Client: How does a nanobody grip a surface where acidic and basic side chains are mixed in with hydrophobic ones? My target is a peptide chain release factor 3 C-terminal domain-containing protein.

Target sequence: MPSFSPELFAYLKSTDPSQYKNFKKGVSELQEEGAVQILQSLDESKRDPILAAVGQLQFEVVQYRLQEEYGVETRLEPLGFSLARWVVEGWDALEKAGRLFNTVVVKDRWDAPVLLFKNQWNLEQVAGDCPDLKLSAIAIPPSL

Starting nanobody: EVQLVESGGGLVQAGGSLRLSCVASGIMVYITKLAWYRQPPGNERDWVATIRREKIEYADSVKGRFTVSRDNAKNTLYLQMNSLEPEDTATYYCWDDARKIWGQGTLVTVSS

In silico complex, binder last:
């Protein structure tokens, strides 16, 4: 479904480890419907999905549907980012750019690189430091 | 500025294990094509393993005994070395393939 430019981010956690299979199923199915965008941390110790949304209400709808449709109670751990940008030319472009200060790199459902920024000034600083790094405000589905 | 700093080397008996670390700065270990090499005393540097994102390759001489891993939050690359043999004695180096940068190395000595 259509991509949007998210401005709110949070880890989504199951409150009951015994529900993990239903949790994964629910998150995957809601993502396939386009009900939510999911990002994944590159930190292997942080396996919880990152919800990416345009507003708080979208988080609430996702949590409600996981409870009602899948029987999974969840909680959110907010992240301190307000912008996401997809790296148009992929991982090779990021490797060439090197380290990006005050920026977190995550990946989307297609294993494409996504940069998370604290604010617009952070984004503008990175764009100035790496002028050849092409960024998109919305996801870039793989071409066929 | 890119820096690679290895640690964890030491003296170990044959059959033993060691875990080497390579702490990176100036790059992200997940997205960078990184490798482990080793230089036995008096010899050339030999390739040991390469990692980039989800792809890992090993030299035949270490398959099944050595495992590469990383901690992206700590920006650190690891080499777990098991079932060590005297022939594994070498200085071990971390390598950034794109930028052609070596770390300083860490010495591993395997005694019989």
């Amino acid at each position: 479904m259509p991509s949007f430019s998210p401005e709110l981010f949070a880890y989504l956690k199951s409150t009951d480890p015994s529900q993990y299979k239903n949790f994964k199923k629910g998150v995957s199915e809601l993502q396939e419907e386009g009900a939510v965008q999911i990002l994944q941390s590159l930190d292997e110790s942080k396996r919880d999905p990152i919800l990416a949304a345009v507003g708080q209400l979208q988080f609430e709808v996702v949590q409600y549907r996981l409870q009602e449709e899948y029987g999974v109670e969840t909680r959110l751990e907010p992240l301190g980012f307000s912008l996401a940008r997809w790296v148009v030319e992929g991982w090779d472009a990021l490797e060439k750019a090197g380290r990006l200060f005050n920026t977190v790199v995550v990946k989307d459902r297609w294993d494409a690189p996504v940069l998370l920024f604290k604010n617009q000034w952070n984004l503008e600083q990175v764009a100035g430091d790496c002028p050849d790094l092409k960024l998109s405000a919305i996801a870039i589905p793989p071409s066929l | 500025e890119v820096q690679l700093v290895e640690s964890g080397g030491g003296l170990v008996q044959a059959g033993g294990s060691l875990r080497l670390s390579c702490v990176a700065s100036g790059i992200m270990v997940y997205i960078t094509k990184l490798a482990w090499y080793r230089q036995p005393p008096g010899n050339e540097r030999d390739w040991v393993a390469t990692i980039r994102r989800e792809k890992i390759e090993y030299a035949d001489s270490v398959k099944g005994r050595f495992t590469v891993s990383r901690d992206n939050a700590k920006n650190t690359l690891y080499l777990q070395m098991n079932s060590l043999e005297p022939e594994d004695t070498a200085t071990y180096y971390c390598w950034d393939d794109a930028r052609k940068i070596w770390g300083q190395g860490t010495l591993v000595t395997v005694s019989s």

Consultant: It has to cover nonpolar groups without stranding charges away from water or a partner. Here the target presents a helix bearing W91, D92, L94 and E95, strand residues V105, K107 and D111, and a loop with L42, D43 and E44. All structures and binding effects here are computed by a model, not measured. Numbering runs sequentially along each chain, with no antibody scheme.

Client: The first step is R52G with R53N, in the binder's CDR2 loop. What happens?

Consultant: Binder R52 forms salt bridges with target D92 and E95, and R53 lies against target W91. Predicted affinity falls sharply, and the variant cannot be placed reliably. Removing positive charge beside an acidic helix is a plausible cause, though the two mutations cannot be separated. The starting design remains the baseline, meaning the best so far.

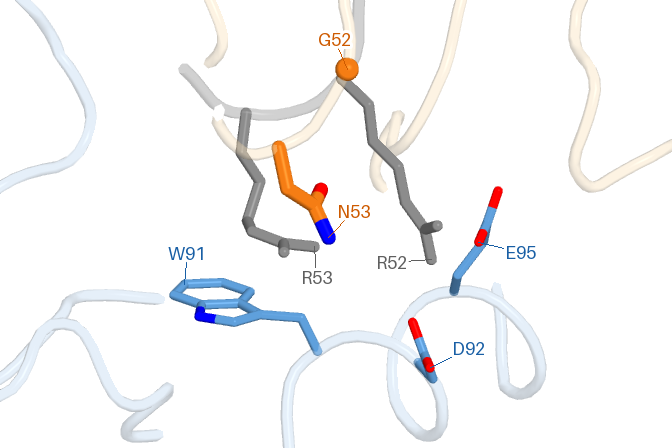
R52G and R53N are laid onto the earlier pose near target W91, D92 and E95, with old side chains gray, new ones orange and target residues blue. These views use one predicted model apiece and draw its polar contacts as dashes; only those that persist from model to model count as bonds in the text.

Client: What about Y30R and K33R in CDR1?

Consultant: Binder Y30 touches target L42 and W91, while the backbone of K33 hydrogen-bonds to target E95. Predicted affinity is about level, so neither mutation is kept. R30 still touches L42 and bonds to its backbone, while binder N72 loses its own bond there. R33 retains the bond to E95, probably because a backbone interaction can survive a change of side chain.

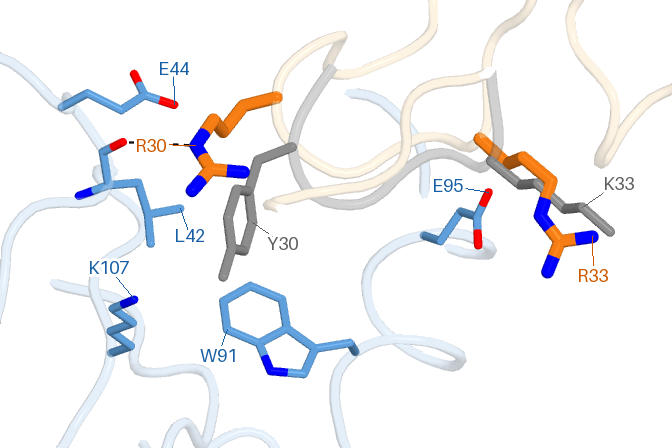
Y30R and K33R are shown with target L42, W91 and E95.

Client: And A98L with R99Y in CDR3?

Consultant: Binder A98 only grazes target E95, and binder R99 hydrogen-bonds to that residue's backbone. The pair underperforms badly in silico and is dropped. With no dependable structure, I can only suspect the loss of the arginine's bond; neither mutation can be blamed alone.

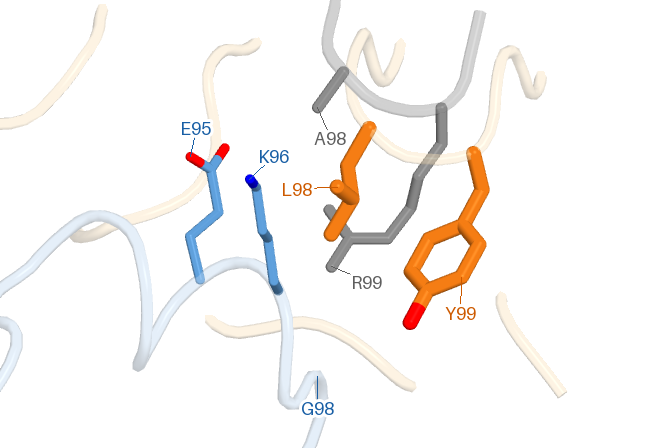
A98L and R99Y appear beside target E95, K96 and G98.

Client: How do Y30F and T32V fare together?

Consultant: Binder Y30 rests against target L42 and W91, and T32 just reaches target E95. The result is roughly a tie, and the baseline stays. F30 meets target L42 and D43, and V32 sits closer against E95. Binder I31 replaces M28 against target V105, the N72 bond disappears, and binder E54 nears the like-charged target D111. Gains and losses may cancel.

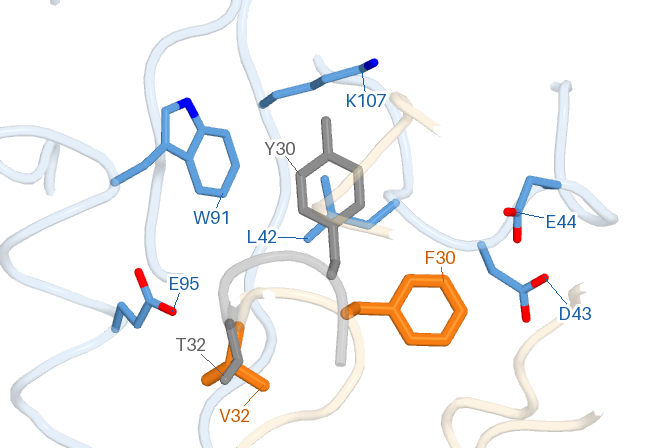
Y30F and T32V are drawn with target L42, D43, W91 and E95.

Client: Suppose the step is T32W.

Consultant: That replaces the same threonine at the edge of target E95. Predicted affinity drops steeply, so the mutation is discarded. No trustworthy arrangement emerges, but an indole ring is probably too bulky between binder I31 and K33, which both engage the helix.

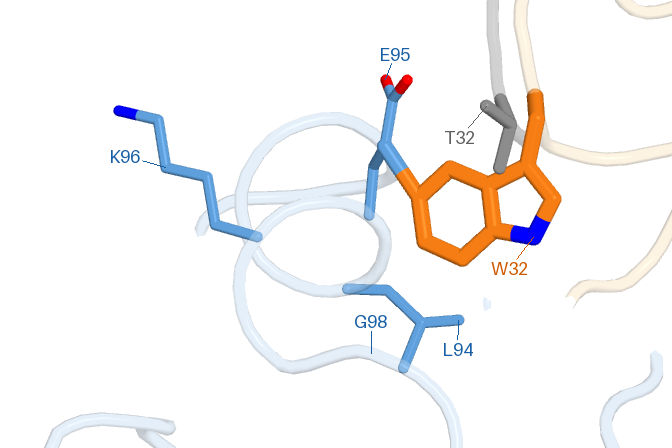
T32W is shown near target L94, E95, K96 and G98.

Client: What does R99F do in the binder?

Consultant: The arginine donates a hydrogen bond to the backbone of target E95. This variant underperforms in silico and is set aside. F99 touches target G98, and binder A98 settles against E95, but a phenyl ring cannot donate that bond. The added contact apparently does not make up for the lost polar group.

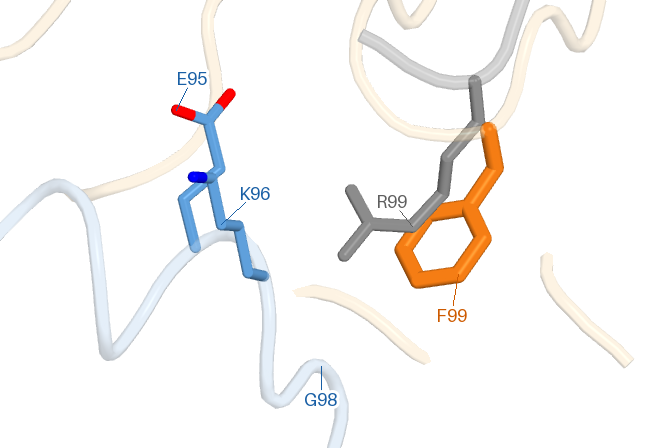
Binder R99F appears with target E95, K96 and G98.

Client: And T32V by itself?

Consultant: Again the threonine has only a glancing contact with target E95. Predicted affinity falls, leaving the baseline unchanged. Valine makes fuller contact with E95, but putting a methyl in place of a hydroxyl may suit that charged neighbor poorly. The earlier tie suggests that Y30F offsets this cost.

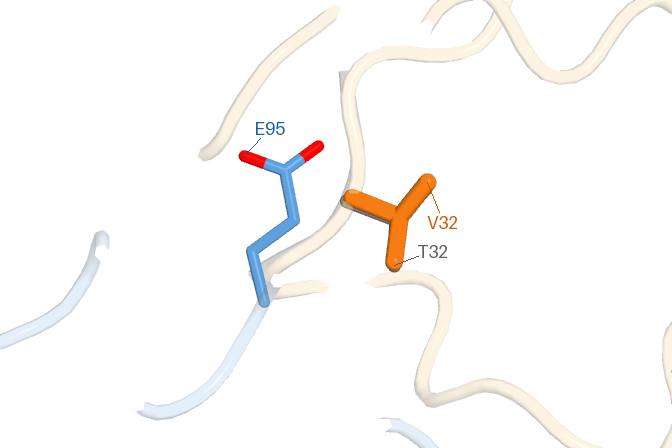
T32V is drawn beside target E95.

Client: What comes of G26Y with Y30E?

Consultant: Binder G26 shares a backbone-to-backbone hydrogen bond with target R99, and Y30 contacts target L42 and W91. The variant underperforms by a wide margin in silico and is not kept. Its position on the target is uncertain. Tyrosine might disturb a loop shape that glycine allows, or glutamate might be repelled by target D43 and E44.

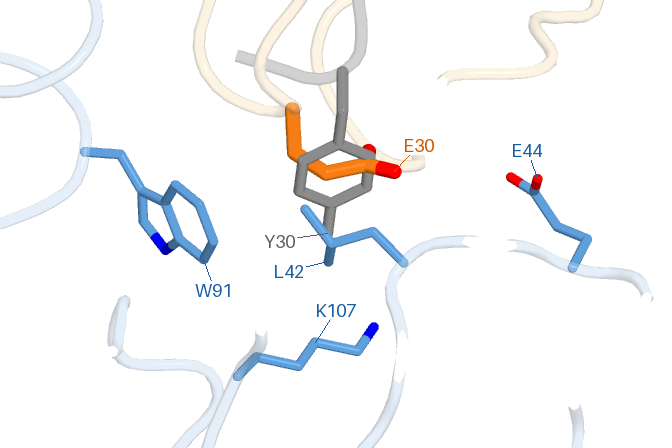
Y30E is laid onto the earlier pose near target L42, E44, W91 and K107.

Client: How about M28D in CDR1?

Consultant: Binder M28 leans on target V105. Predicted affinity hardly moves, and methionine stays. D28 finds no lasting partner, but binder I31 picks up V105 and A98 closes on target E95, which may compensate.

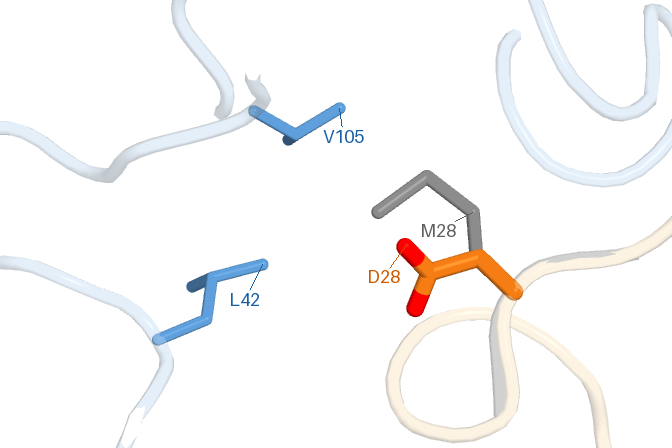
M28D is shown with target L42 and V105.

Client: What happens with T32S?

Consultant: The threonine, as before, skims target E95. Predicted affinity rises, and T32S enters the baseline. Serine itself scarcely meets E95; the changes lie around it. Binder A98 gains contact with E95, Y30 shifts from target W91 to D43, N72 loses its bond, and E54 approaches target D111. These mixed changes do not clearly explain the gain, though a smaller polar residue may let the loop settle better.

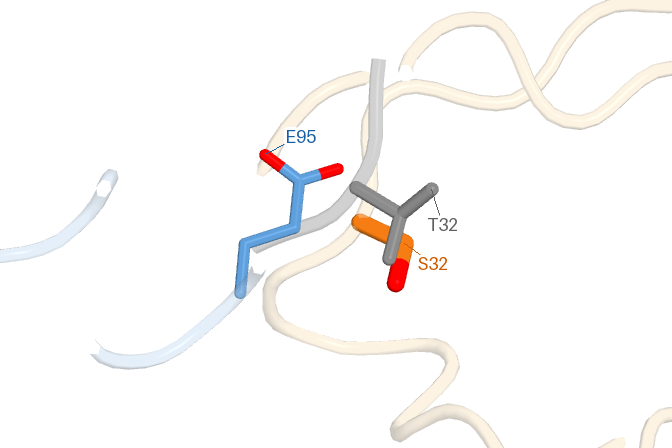
T32S appears next to target E95.

Client: From that baseline, what about I31V and S32R?

Consultant: Binder I31 nestles against target W91, L94 and E95, with S32 at the fringe of E95. There is a large fall in predicted affinity, so both are dropped. No reliable complex is available to inspect. Arginine may crowd position 32, as tryptophan seems to, while valine may cover the helix less well.

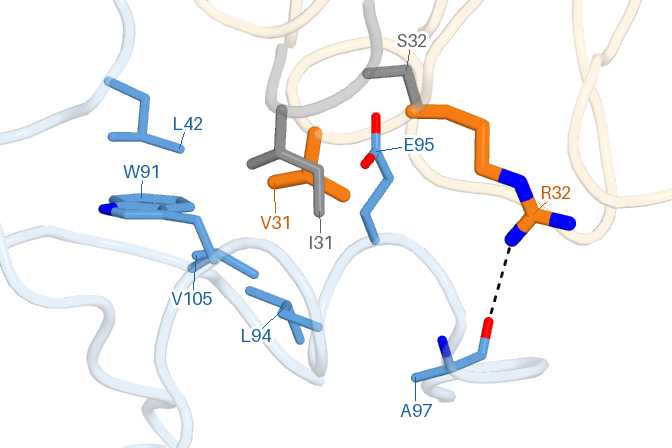
I31V and S32R are drawn with target W91, L94, E95 and V105.

Client: And I31F alone?

Consultant: The isoleucine sits on that same patch of target W91, L94 and E95. Phenylalanine underperforms in silico and is not carried forward. It keeps those partners and adds target V105, but binder M28 loses the contacts it has in this baseline with target L94, L100 and V105. The larger ring may displace its neighbor.

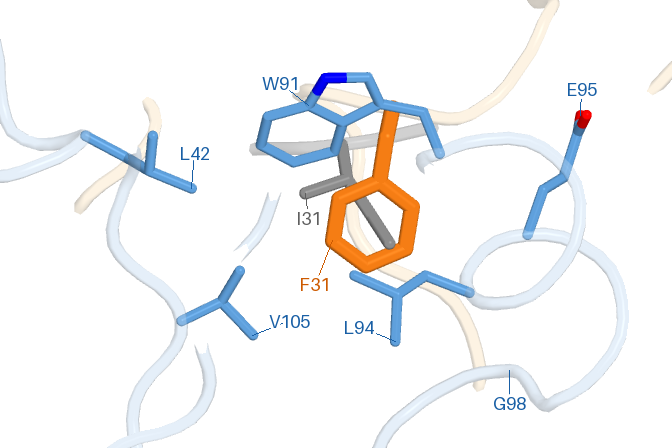
I31F is shown among target W91, L94, E95 and V105.

Client: What does M28D do now that S32 is present?

Consultant: Here binder M28 lies across target L94, L100 and V105. Predicted affinity falls, and the baseline holds. D28 has no stable contact, although I31 again reaches V105. Binder Y30 swings from target D43 back to W91, and R53 loses a salt bridge that this baseline makes with target D111. The cost may come from that wider rearrangement as much as from the missing methionine.

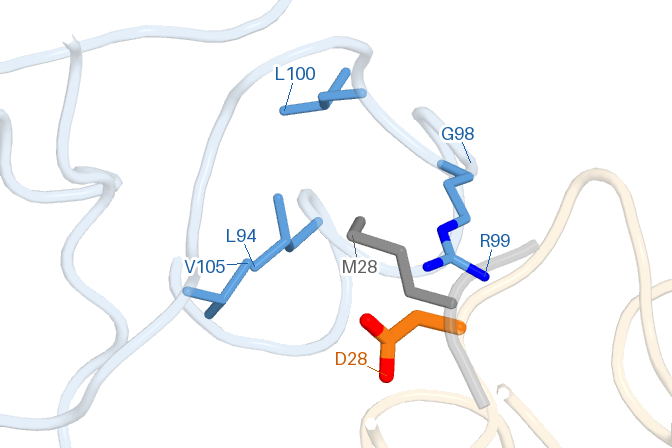
M28D appears near target L94, L100 and V105.

Client: How does R53Q with D96S turn out?

Consultant: Binder R53 touches target W91 and pairs with D111, while binder D96 sits near the like-charged target E95. The variant underperforms heavily in silico and is discarded. It has no well-defined placement. Any relief from removing the aspartate may be outweighed by losing the arginine, but this step cannot separate their effects.

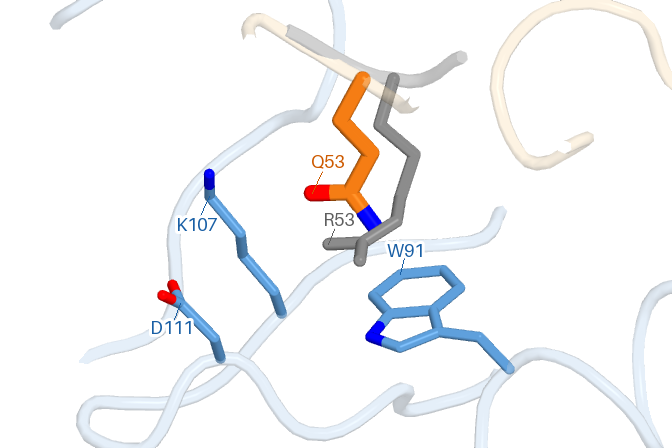
R53Q is drawn with target W91, K107 and D111.

Client: What about Y30F combined with A98L?

Consultant: Binder Y30 contacts target L42 and D43, hydrogen-bonding to the latter, and A98 rests on target E95. This pair outperforms the baseline in silico, and both mutations join T32S. F30 keeps both neighbors without the hydroxyl, while L98 extends across target E95 and K96. Charged side chains have nonpolar stems that leucine can cover, which may help, though the credit belongs to the pair. It also suggests that leucine alone does not explain the earlier result with R99Y.

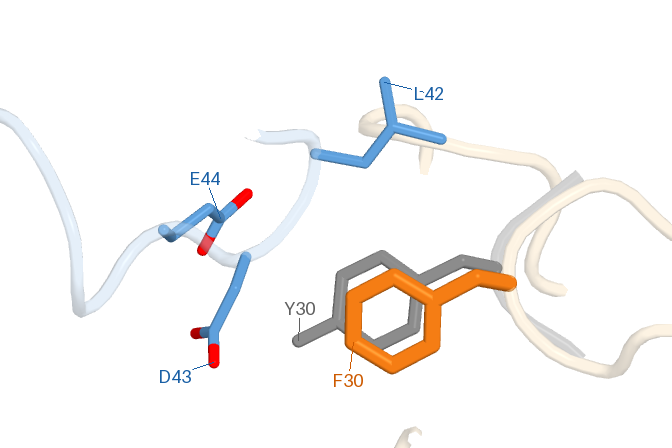
Y30F is shown beside target L42, D43 and E44.

Client: And M28D together with F30M?

Consultant: Binder M28 now touches target L94, R99, L100 and V105, and F30 meets target L42 and D43. Predicted affinity rises, making this the new baseline. D28 only brushes target R99 and V105, M30 keeps L42, and binder I31 gains V105. The thinner contacts do not explain the improvement. Aspartate may feel some attraction to target R99, but given its earlier results, its effect seems to depend on the surrounding residues, and F30M could be responsible.

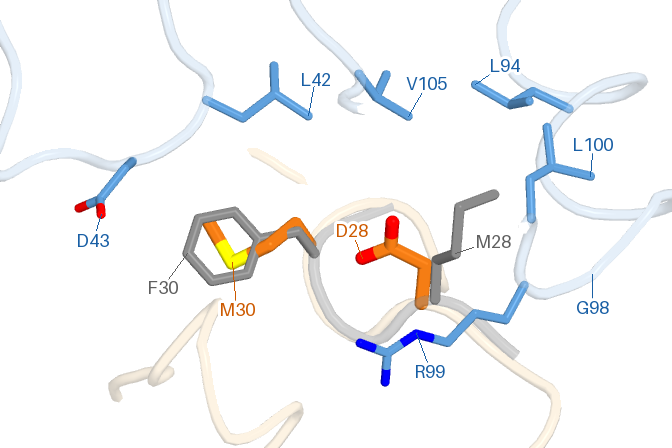
M28D and F30M appear with target L42, D43, L94, R99 and V105.

Client: What is the effect of R53H?

Consultant: Binder R53 lies against target W91 and forms a salt bridge with D111. Predicted affinity falls a long way, so arginine stays. H53 still touches W91, and binder R70 gains a bond to the backbone of target L42, but the salt bridge is gone. Histidine is shorter and mostly neutral, which suggests that reach and positive charge matter here.

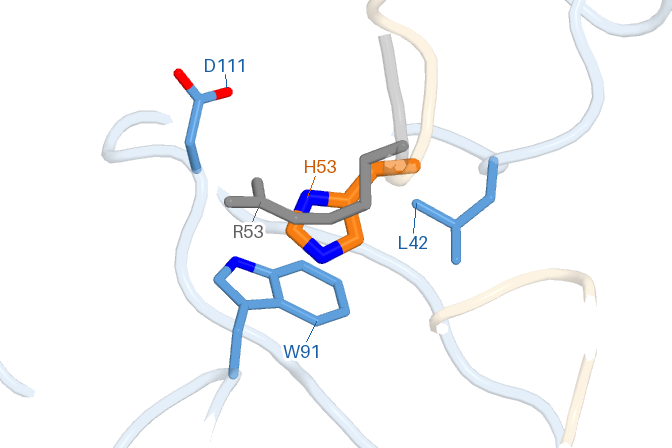
R53H is drawn near target L42, W91 and D111.

Client: Which design comes out best overall?

Consultant: The one carrying M28D, Y30M, T32S and A98L. It far outperforms the start in silico, and its interface is predicted with confidence.

Final nanobody: EVQLVESGGGLVQAGGSLRLSCVASGIDVMISKLAWYRQPPGNERDWVATIRREKIEYADSVKGRFTVSRDNAKNTLYLQMNSLEPEDTATYYCWDDLRKIWGQGTLVTVSS

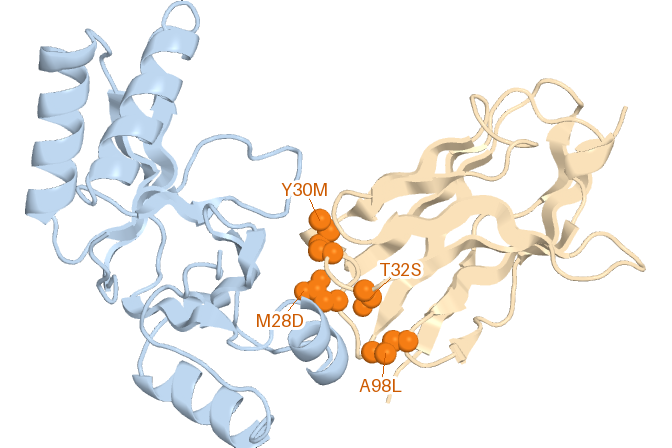
The whole final complex has the target in pale blue and the binder in pale orange, with side chains that differ from the start as orange spheres.

Client: So what does this target want from a binder?

Consultant: The predictions favor a compact hydrophobic center ringed by complementary charges. Binder I31 covers target W91, L94, E95 and V105. Around it, binder R52 pairs with target D92 and E95, R53 with D111, E54 with K107, and framework R70 with E44. The case for arginine is clearest at binder 53, followed by binder 99, which bonds to the backbone of target E95 and K96. The backbones of binder G26 and K33 add bonds to target R99 and E95, respectively.

They also favor a small, polar serine at binder 32 and, on evidence from paired mutations, leucine at 98 and methionine at 30, a fairly tolerant position facing target L42. Aspartate at binder 28 is favored only in combination. For predicted affinity, avoid bulk at binder 32, phenylalanine at 31, aromatic replacements at 99, and removing the CDR2 arginines that face the target's acids.